# Antibody Fv variants against a RelE/StbE toxin

The target was a RelE/StbE replicon stabilization toxin, from a family found in prokaryotic toxin–antitoxin systems. The site was a hydrophobic patch formed by helix and strand residues, bordered by charged side chains, the N-terminus and a short loop.

Target sequence: MRHSFEVSKSLEKEMEKLQKKNKRRFEALLSKMGEILDNPYHFKPLRHDMKGLRRVHIDKSFVLVFEIVEAENKVIFWDIAHHDDIYK

Starting Fv: VH: EVQLVESGGGLVQPGRSLRLSCTASGFLLMFYAMSWVRQAPGKGLEWVAEITNRVDPPHTEYAESVKGRFTISRDDSKSIVYLQMNSLRTEDTALYYCTRINQASDLNSDKLDSYMLVWGKGTTVTVSS VL: DIQMTQSPSSVSASVGDRVTITCRASQSISNYLNWYQQKPGKAPKLLIYAASRLQSGVPSRFSGSGSGTDFTLTISSLQPEDFASYFCQQDYSDRKTFGGGTKVEME

Structure prediction before any mutation:
């Protein structure tokens, strides 16, 4: 099942900055978005009290947060966050 | 708002080259596949070329009538899509539209629905001796 | 390439008429069929995607049906602003193709 995608406004802004300031992380983020779209369910939710949010490392320091909207076969890419910020 | 603005059209002789530009505003180009569609005077629509968004695997595709002569490319940092047209022929005379492709998933399908949602006003290419 | 045969090439109709336009694909394209409207001097406008899905902001008098090779665009009660050309387009293949168009004009 092929999923469509959306990108949150906050992540869009971050990606514009990354494209200019950290091209390696930018390209890692794009690559990971493509992997997620190939198989979104491979990346399990980390905590049960989260509303279906999923996380995957894009590099050693940063994690991409996304959601699968099953009713629409859609992935929403929400944000990137530093690894240390997601376990609190 | 969301806009596409084409430029670079003009009058050229057969065998010459032109490069069309499509400048996008109001959205991030990198997340969208983009197409060129042309319309000869008094005629219907003809799809010309398409390039994938930056998230999907890179791919370009061309109508048979232009393959080998035209090249679609993108510069997402400048928010521009290009159509390089080489070895122009009189039958390439048309109004050239830039389009943004939107995609939606179908719950019962392995393939996305794709459609040309946003269109520019077009730029005219006239190939004549 | 997938050929899209659109008929009729033109139709004369009056306000209030039901207008039906057909599009036939040279092979099955499942439901991967879009419909566009174009008025003179303007860019095309999407009406319907996935054969039957009405685009946001498009009046409900427009509807699409069909699957496989045969598709229909219907305007249930023609309005003055509906005199225009209509094009089908398949997106089953990576190499997209349009039908030849149907001009709907005032009788």
């Amino acid at each position: 099942m092929r999923h469509s995608f959306e990108v949150s406004k906050s992540l869009e802004k971050e990606m514009e900055k990354l494209q200019k300031k950290n091209k390696r992380r930018f390209e890692a983020l794009l690559s990971k978005m493509g992997e997620i779209l190939d198989n979104p369910y491979h990346f399990k939710p980390l905590r049960h009290d989260m509303k279906g949010l999923r996380r995957v490392h894009i590099d050693k320091s940063f994690v991409l947060v996304f959601e699968i909207v099953e009713a629409e076969n859609k992935v929403i890419f929400w944000d990137i966050a530093h690894h240390d910020d997601i376990y609190k | 708002e969301v806009q596409l603005v084409e430029s670079g059209g003009g009058l050229v002789q057969p065998g010459r080259s032109l490069r069309l530009s499509c400048t996008a505003s109001g959205f991030l180009l990198m997340f969208y596949a983009m197409s060129w569609v042309r319309q000869a005077p008094g005629k219907g629509l003809e799809w010309v070329a398409e390039i994938t968004n930056r998230v999907d695997p890179p791919h370009t595709e061309y109508a048979e009538s232009v393959k080998g002569r035209f090249t679609i490319s993108r510069d997402d940092s400048k928010s521009i899509v290009y159509l390089q047209m080489n070895s122009l022929r009189t039958e390439d005379t048309a109004l050239y539209y830039c389009t943004r492709i939107n995609q939606a998933s179908d719950l019962n399908s392995d393939k996305l629905d794709s459609y040309m949602l946003v269109w520019g006003k077009g730029t005219t290419v006239t190939v004549s001796s | 390439d997938i050929q899209m045969t659109q008929s009729p090439s033109s139709v004369s109709a009056s306000v209030g008429d039901r207008v039906t336009i057909t599009c036939r694909a040279s092979q099955s394209i499942s439901n991967y069929l879009n419909w566009y409207q174009q008025k003179p001097g303007k860019a095309p406008k999407l009406l319907i995607y996935a054969a039957s899905r009405l685009q946001s902001g498009v009046p409900s008098r427009f509807s699409g049906s069909g699957s496989g090779t045969d598709f229909t665009l219907t305007i249930s009660s023609l309005q003055p602003e509906d005199f225009a050309s209509y094009f089908c387009q398949q997106d089953y293949s990576d190499r997209k193709t349009f039908g030849g168009g149907t001009k709907v004009e005032m009788e």

All structures and outcomes were computed predictions, not measurements, and real binding may differ. The prefixes H: and L: denote the antibody's heavy and light chains, and unprefixed residues belong to the target. Numbering is sequential along each chain and follows no antibody scheme.

In the starting model, H:Leu28, H:Met30 and H:Phe31 of CDR-H1 lay against the helices and the adjoining strand. CDR-H2 covered Phe5, Leu30 and Met33 and formed salt bridges with Glu27 and Arg2, while CDR-H3 met the N-terminal segment, Glu72 and Asn73. Each candidate was built from and compared with the reference, the best design up to that point.

## CDR-H3 and partner positions in the other heavy-chain loops

The first candidate combined H:N53Y with H:L112Y and ranked far worse than the starting design. H:Asn53 in CDR-H2 had rested against Phe5, and H:Leu112 in CDR-H3 against Arg2, His3 and Ser4. With both tyrosines present, the Fv could not be placed reliably on the target. The larger rings may have crowded the N-terminal strand, but their separate effects were unknown.

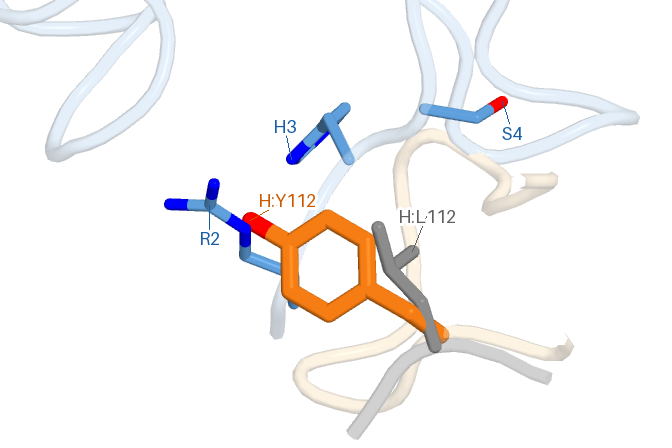
H:L112Y is overlaid on the reference pose beside Arg2, His3 and Ser4, with the old side chain in gray, the new one in orange and target residues in blue. The close-ups each come from a single predicted structure, whose polar contacts are dashed; the description keeps to bonds found in a majority of the models.

Pairing H:L28N with H:L107Y was predicted to be strongly deleterious. H:Leu28 had lain along the helical residues Glu12 and Glu16, and H:Leu107 in CDR-H3 against Asn73. The candidate gave no dependable binding geometry. Asparagine offers less nonpolar surface to the glutamates' methylene groups, and tyrosine needs more room than leucine, so either change could have contributed.

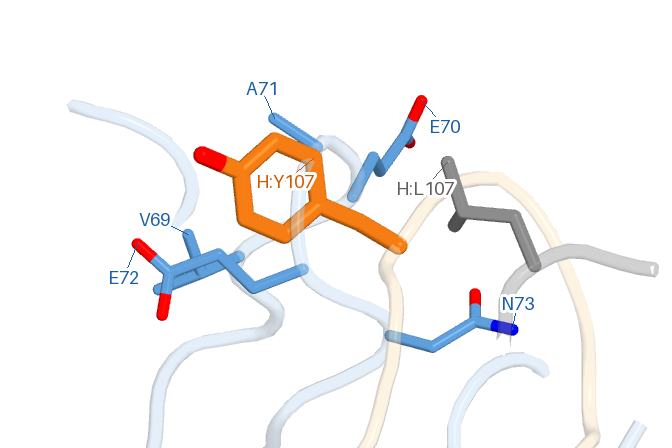
H:L107Y is superimposed on the reference pose next to the target segment from Val69 to Asn73.

With H:F31S and H:L112D, computed binding went down sharply. H:Phe31 had covered the hydrophobic side chains of Phe5, Val7 and Met15, which a small polar serine would probably leave exposed. Aspartate introduced a charge where H:Leu112 had packed, and the nearby Arg2 evidently did not rescue the pair. The modelled complex was too uncertain to show new contacts.

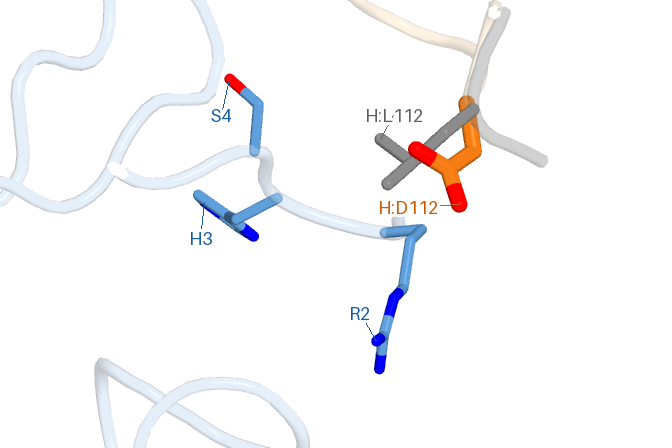
H:L112D is shown on the reference pose with Arg2, His3 and Ser4.

H:L112I alone gave a far poorer predicted binder. Leucine's contacts with Arg2, His3 and Ser4 gave way to a complex with no well-defined arrangement. Isoleucine matches leucine in size and is similarly hydrophobic, but branches closer to the backbone. This suggested that the position depended on leucine's particular shape, and that losing it might have been enough to explain the earlier results involving H:Leu112.

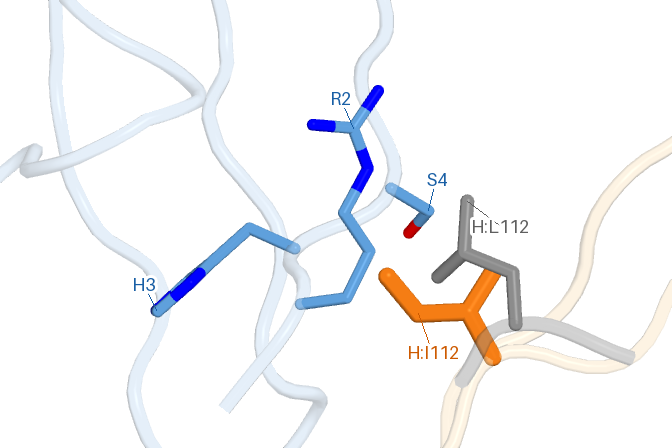
H:L112I is laid onto the reference pose alongside Arg2, His3 and Ser4.

The candidate carrying H:S105N and H:L112H ranked worse. H:Ser105 had hydrogen-bonded to the backbone of Glu72 and Asn73 and packed against Asn73. Asparagine kept the Glu72 bond, moved its packing to that residue and bonded to Ser4. H:His112 contacted Ser4 and bonded to the Arg2 backbone, but lacked leucine's packing against Arg2 and His3. H:Val55 and H:Pro57 also gained contacts with Arg2. The added interactions apparently did not repay those lost, and the starting design remained the reference.

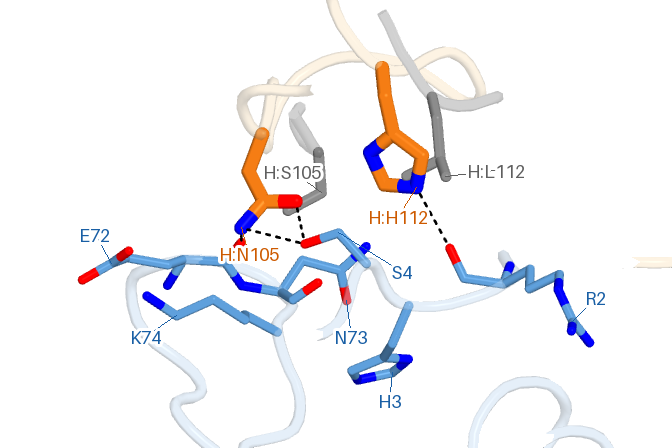
H:S105N and H:L112H are shown among Arg2, His3, Ser4, Glu72, Asn73 and Lys74.

## The rim around Arg2

Together, H:D56Q and H:D110Y were predicted to boost binding. H:Asp56 in CDR-H2 had formed a salt bridge with Arg2, whereas glutamine only grazed Leu37. In CDR-H3, H:Asp110 had made marginal contact with Met1 and Arg2, and tyrosine merely brushed Arg2. These contacts did not explain the gain or assign it to either change, although they showed that the salt bridge was dispensable in this combination. Both changes were carried forward.

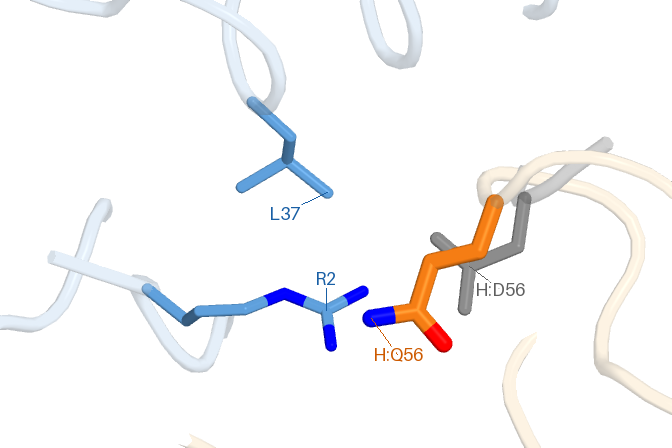
H:D56Q is shown with Arg2 and Leu37.

## CDR-H1 and the helical face

H:M30A ranked better and became the new reference. Methionine had packed against Phe26, while alanine only skimmed Phe26 and Leu30. Contacts appeared elsewhere, however: H:Leu28 reached Met15, its backbone hydrogen-bonded to Glu12, and the backbone of framework residue H:Asp76 bonded to Gln19. Removing the long side chain plausibly let the loop settle closer to the helix, a benefit that outweighed the methionine's own contact.

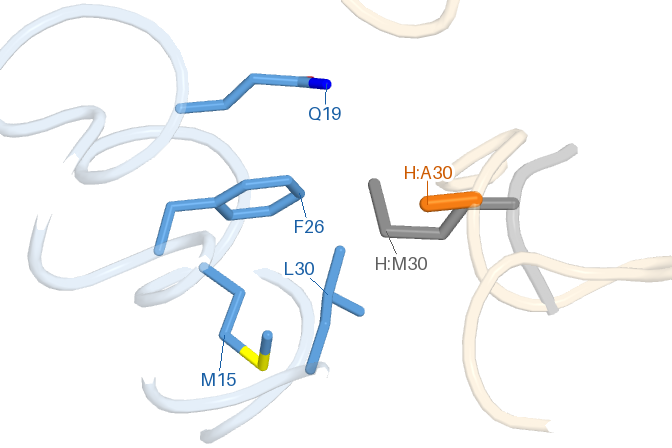
H:M30A appears with Met15, Gln19, Phe26 and Leu30.

Introducing H:L28R and H:L112T was predicted to diminish binding greatly. In the reference, H:Leu28 lay against Glu12, Met15 and Glu16, and H:Leu112 against Arg2 and Ser4. Although arginine could in principle pair with the glutamates, no reliable complex emerged. Threonine shares the β-branching of the isoleucine tried earlier, so the loss could not be attributed specifically to arginine.

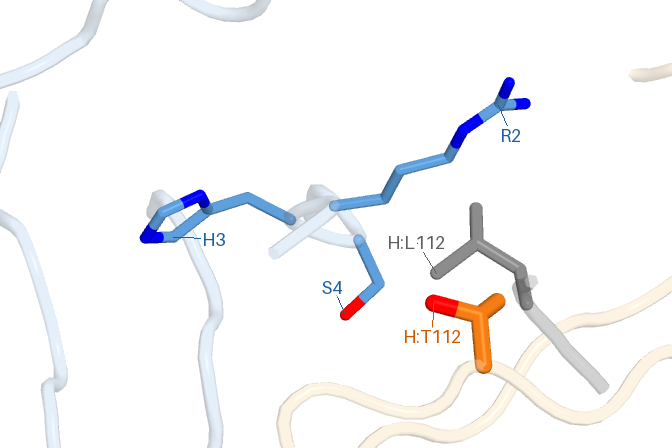
H:L112T is overlaid on the reference pose near Arg2, His3 and Ser4.

The single change H:F27N ranked far worse. Both phenylalanine and asparagine made only glancing contact with Glu12 and Glu16, and the differences lay elsewhere. H:Leu28 gained Phe26, but packing was lost between H:Phe31 and Glu12, H:Asn53 and Phe5, and H:Val55 and Leu37. An aromatic residue at this point in CDR-H1 often supports the loop from within, so its removal may have disturbed how the contacting residues were presented.

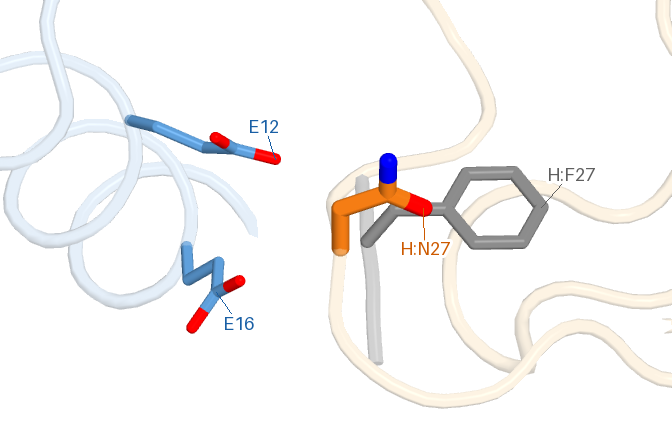
H:F27N is shown opposite Glu12 and Glu16.

H:L28Y with H:R54G produced a much poorer predicted binder. H:Leu28 had fitted against Glu12, Met15 and Glu16, while H:Arg54 in CDR-H2 had paired with Glu27 and leaned on Leu30. The candidate's position on the target was unresolved. Glycine could supply neither of arginine's interactions and may have loosened the loop, and tyrosine may have been too bulky for the helix surface. Neither change was tested alone.

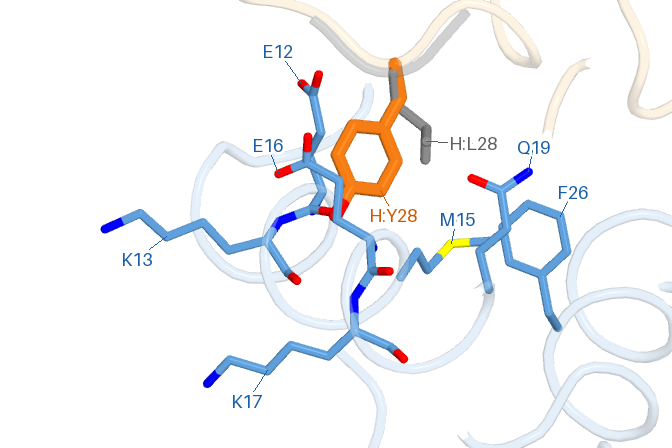
H:L28Y is placed on the reference pose among target residues including Glu12, Met15, Glu16, Gln19 and Phe26.

## The hydrophobic patch and the edge of CDR-H3

The combination of H:V55I and H:L107S was predicted to be neutral and was not kept. Isoleucine preserved valine's contacts with Phe5, Met33 and Leu37 and added Leu30, while H:Phe31 lost contact with Met33. H:Leu107 had been only loosely associated with Met1, Glu70, Ala71 and Asn73 in this reference, and serine made no persistent contact. Packing within the patch seemed to have been redistributed without a net gain.

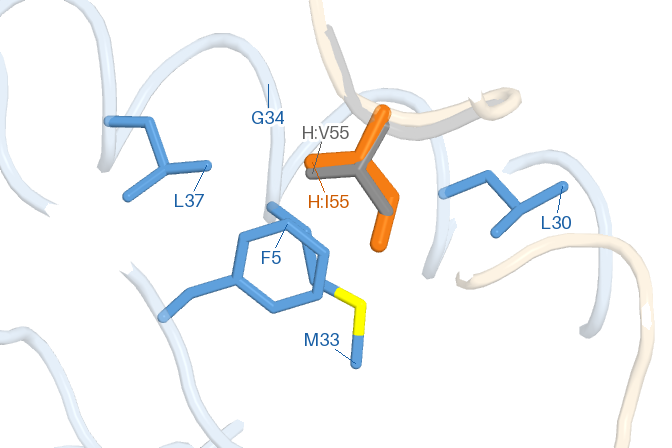
H:V55I is shown with Phe5, Leu30, Met33, Gly34 and Leu37.

Computed binding was essentially unchanged by H:L107Q, and the reference was retained. Glutamine packed against Ala71 in place of leucine's faint contacts around the same loop. Together with the serine result, this suggested a peripheral position that could accept polar side chains.

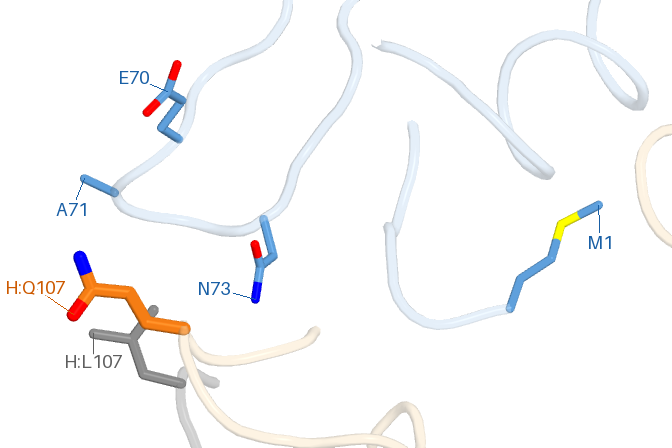
H:L107Q appears beside Met1, Glu70, Ala71 and Asn73.

H:A30K combined with H:D106R ranked far worse. H:Ala30 had sat lightly against Phe26 and Leu30, and H:Asp106 in CDR-H3 had scarcely reached Met1 and Asn73. No trustworthy arrangement was obtained for the candidate. Lysine put a long, charged side chain beside hydrophobic residues where shortening had helped, which offered one explanation. The charge reversal in CDR-H3 could also have contributed.

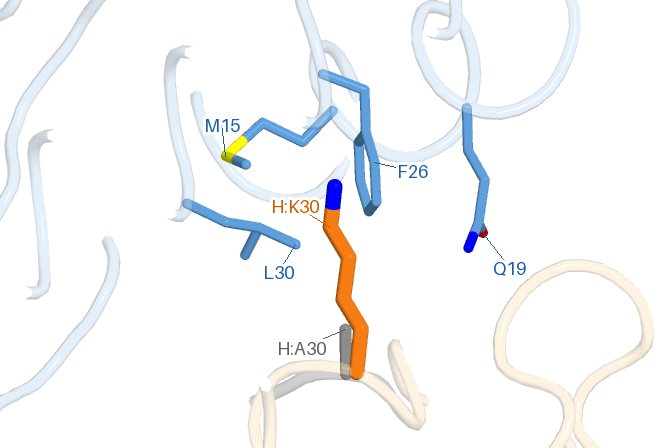
H:A30K is superimposed on the reference pose with Met15, Gln19, Phe26 and Leu30.

The candidate with H:F31L and H:Y110D was a better predicted binder and became the reference. H:Phe31 had spanned Phe5, Val7, Glu12, Met15, Leu30 and Met33, of which leucine kept Val7, Glu12 and Met15. The second change restored the original H:Asp110, which now hydrogen-bonded to the Met1 backbone, whereas tyrosine had held no stable contact in the outgoing reference. The gain could have come from that bond, from an easier fit of the smaller hydrophobic side chain, or from both.

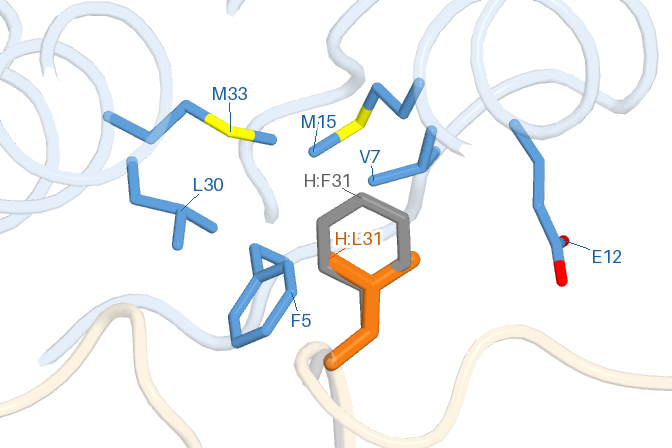
H:F31L is shown among Phe5, Val7, Glu12, Met15, Leu30 and Met33.

Computed binding fell steeply with H:L28I and H:V55Y. Isoleucine retained leucine's helix contacts and added Phe26. Tyrosine kept valine's partners Phe5, Met33 and Leu37, reached Gly34 and hydrogen-bonded to the Leu30 backbone, while its own backbone bonded to Arg2. The Fv shifted, however. Although H:Ala30 gained packing with Leu30 and the H:Ser77 backbone bonded to Gln19, H:Leu31 lost Met15, H:Arg54 lost its salt bridge with Glu27, and H:Ser105 lost a bond to the Arg2 backbone. The bulky ring may have displaced the loops, though a role for isoleucine could not be excluded.

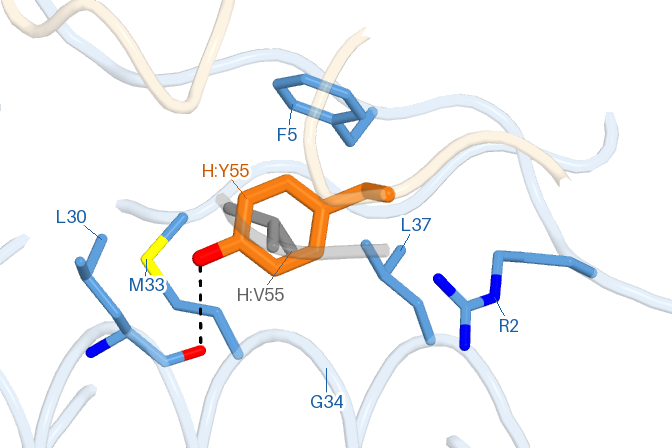
H:V55Y is shown with Arg2, Phe5, Leu30, Met33, Gly34 and Leu37.

## The interface as a whole

The best design carried H:M30A, H:F31L and H:D56Q. It ranked far better than the start, and its interface was predicted with confidence.

Final Fv: VH: EVQLVESGGGLVQPGRSLRLSCTASGFLLALYAMSWVRQAPGKGLEWVAEITNRVQPPHTEYAESVKGRFTISRDDSKSIVYLQMNSLRTEDTALYYCTRINQASDLNSDKLDSYMLVWGKGTTVTVSS VL: DIQMTQSPSSVSASVGDRVTITCRASQSISNYLNWYQQKPGKAPKLLIYAASRLQSGVPSRFSGSGSGTDFTLTISSLQPEDFASYFCQQDYSDRKTFGGGTKVEME

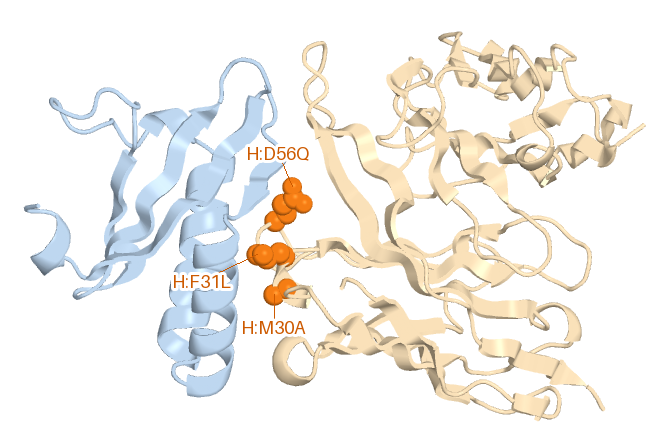
The final complex is shown with the target in pale blue, the Fv in pale orange and the side chains that differ from the start as orange spheres.

The predictions favored medium-sized aliphatic side chains over the target's hydrophobic surface: H:Leu28 against Glu12, Met15 and Glu16, H:Leu31 against Val7, Glu12 and Met15, and valine or isoleucine at H:55 against Phe5, Met33 and Leu37. Single changes gave the clearest evidence, supporting leucine specifically at H:112 beside Arg2 and Ser4, a small residue at H:30, and phenylalanine at H:27 despite its slight direct contact.

Around this core, the favored model kept H:Asn53 on Phe5, the salt bridge from H:Arg54 to Glu27, the H:Asp76 backbone bond to Gln19, and hydrogen bonds from H:Ser105 and H:Asp110 to the N-terminal backbone. H:56 did not need to be acidic, and H:107 tolerated serine or glutamine.

The predictions argued against any tested replacement of H:Leu112. On the weaker evidence of paired changes, they also disfavored replacing H:Leu28, placing tyrosine at H:53 or H:55, glycine at H:54 or serine at H:31, and adding long basic side chains at H:30 and H:106. Overall, they favored side chains that let all three heavy-chain loops sit on the target together over those that simply added local contacts.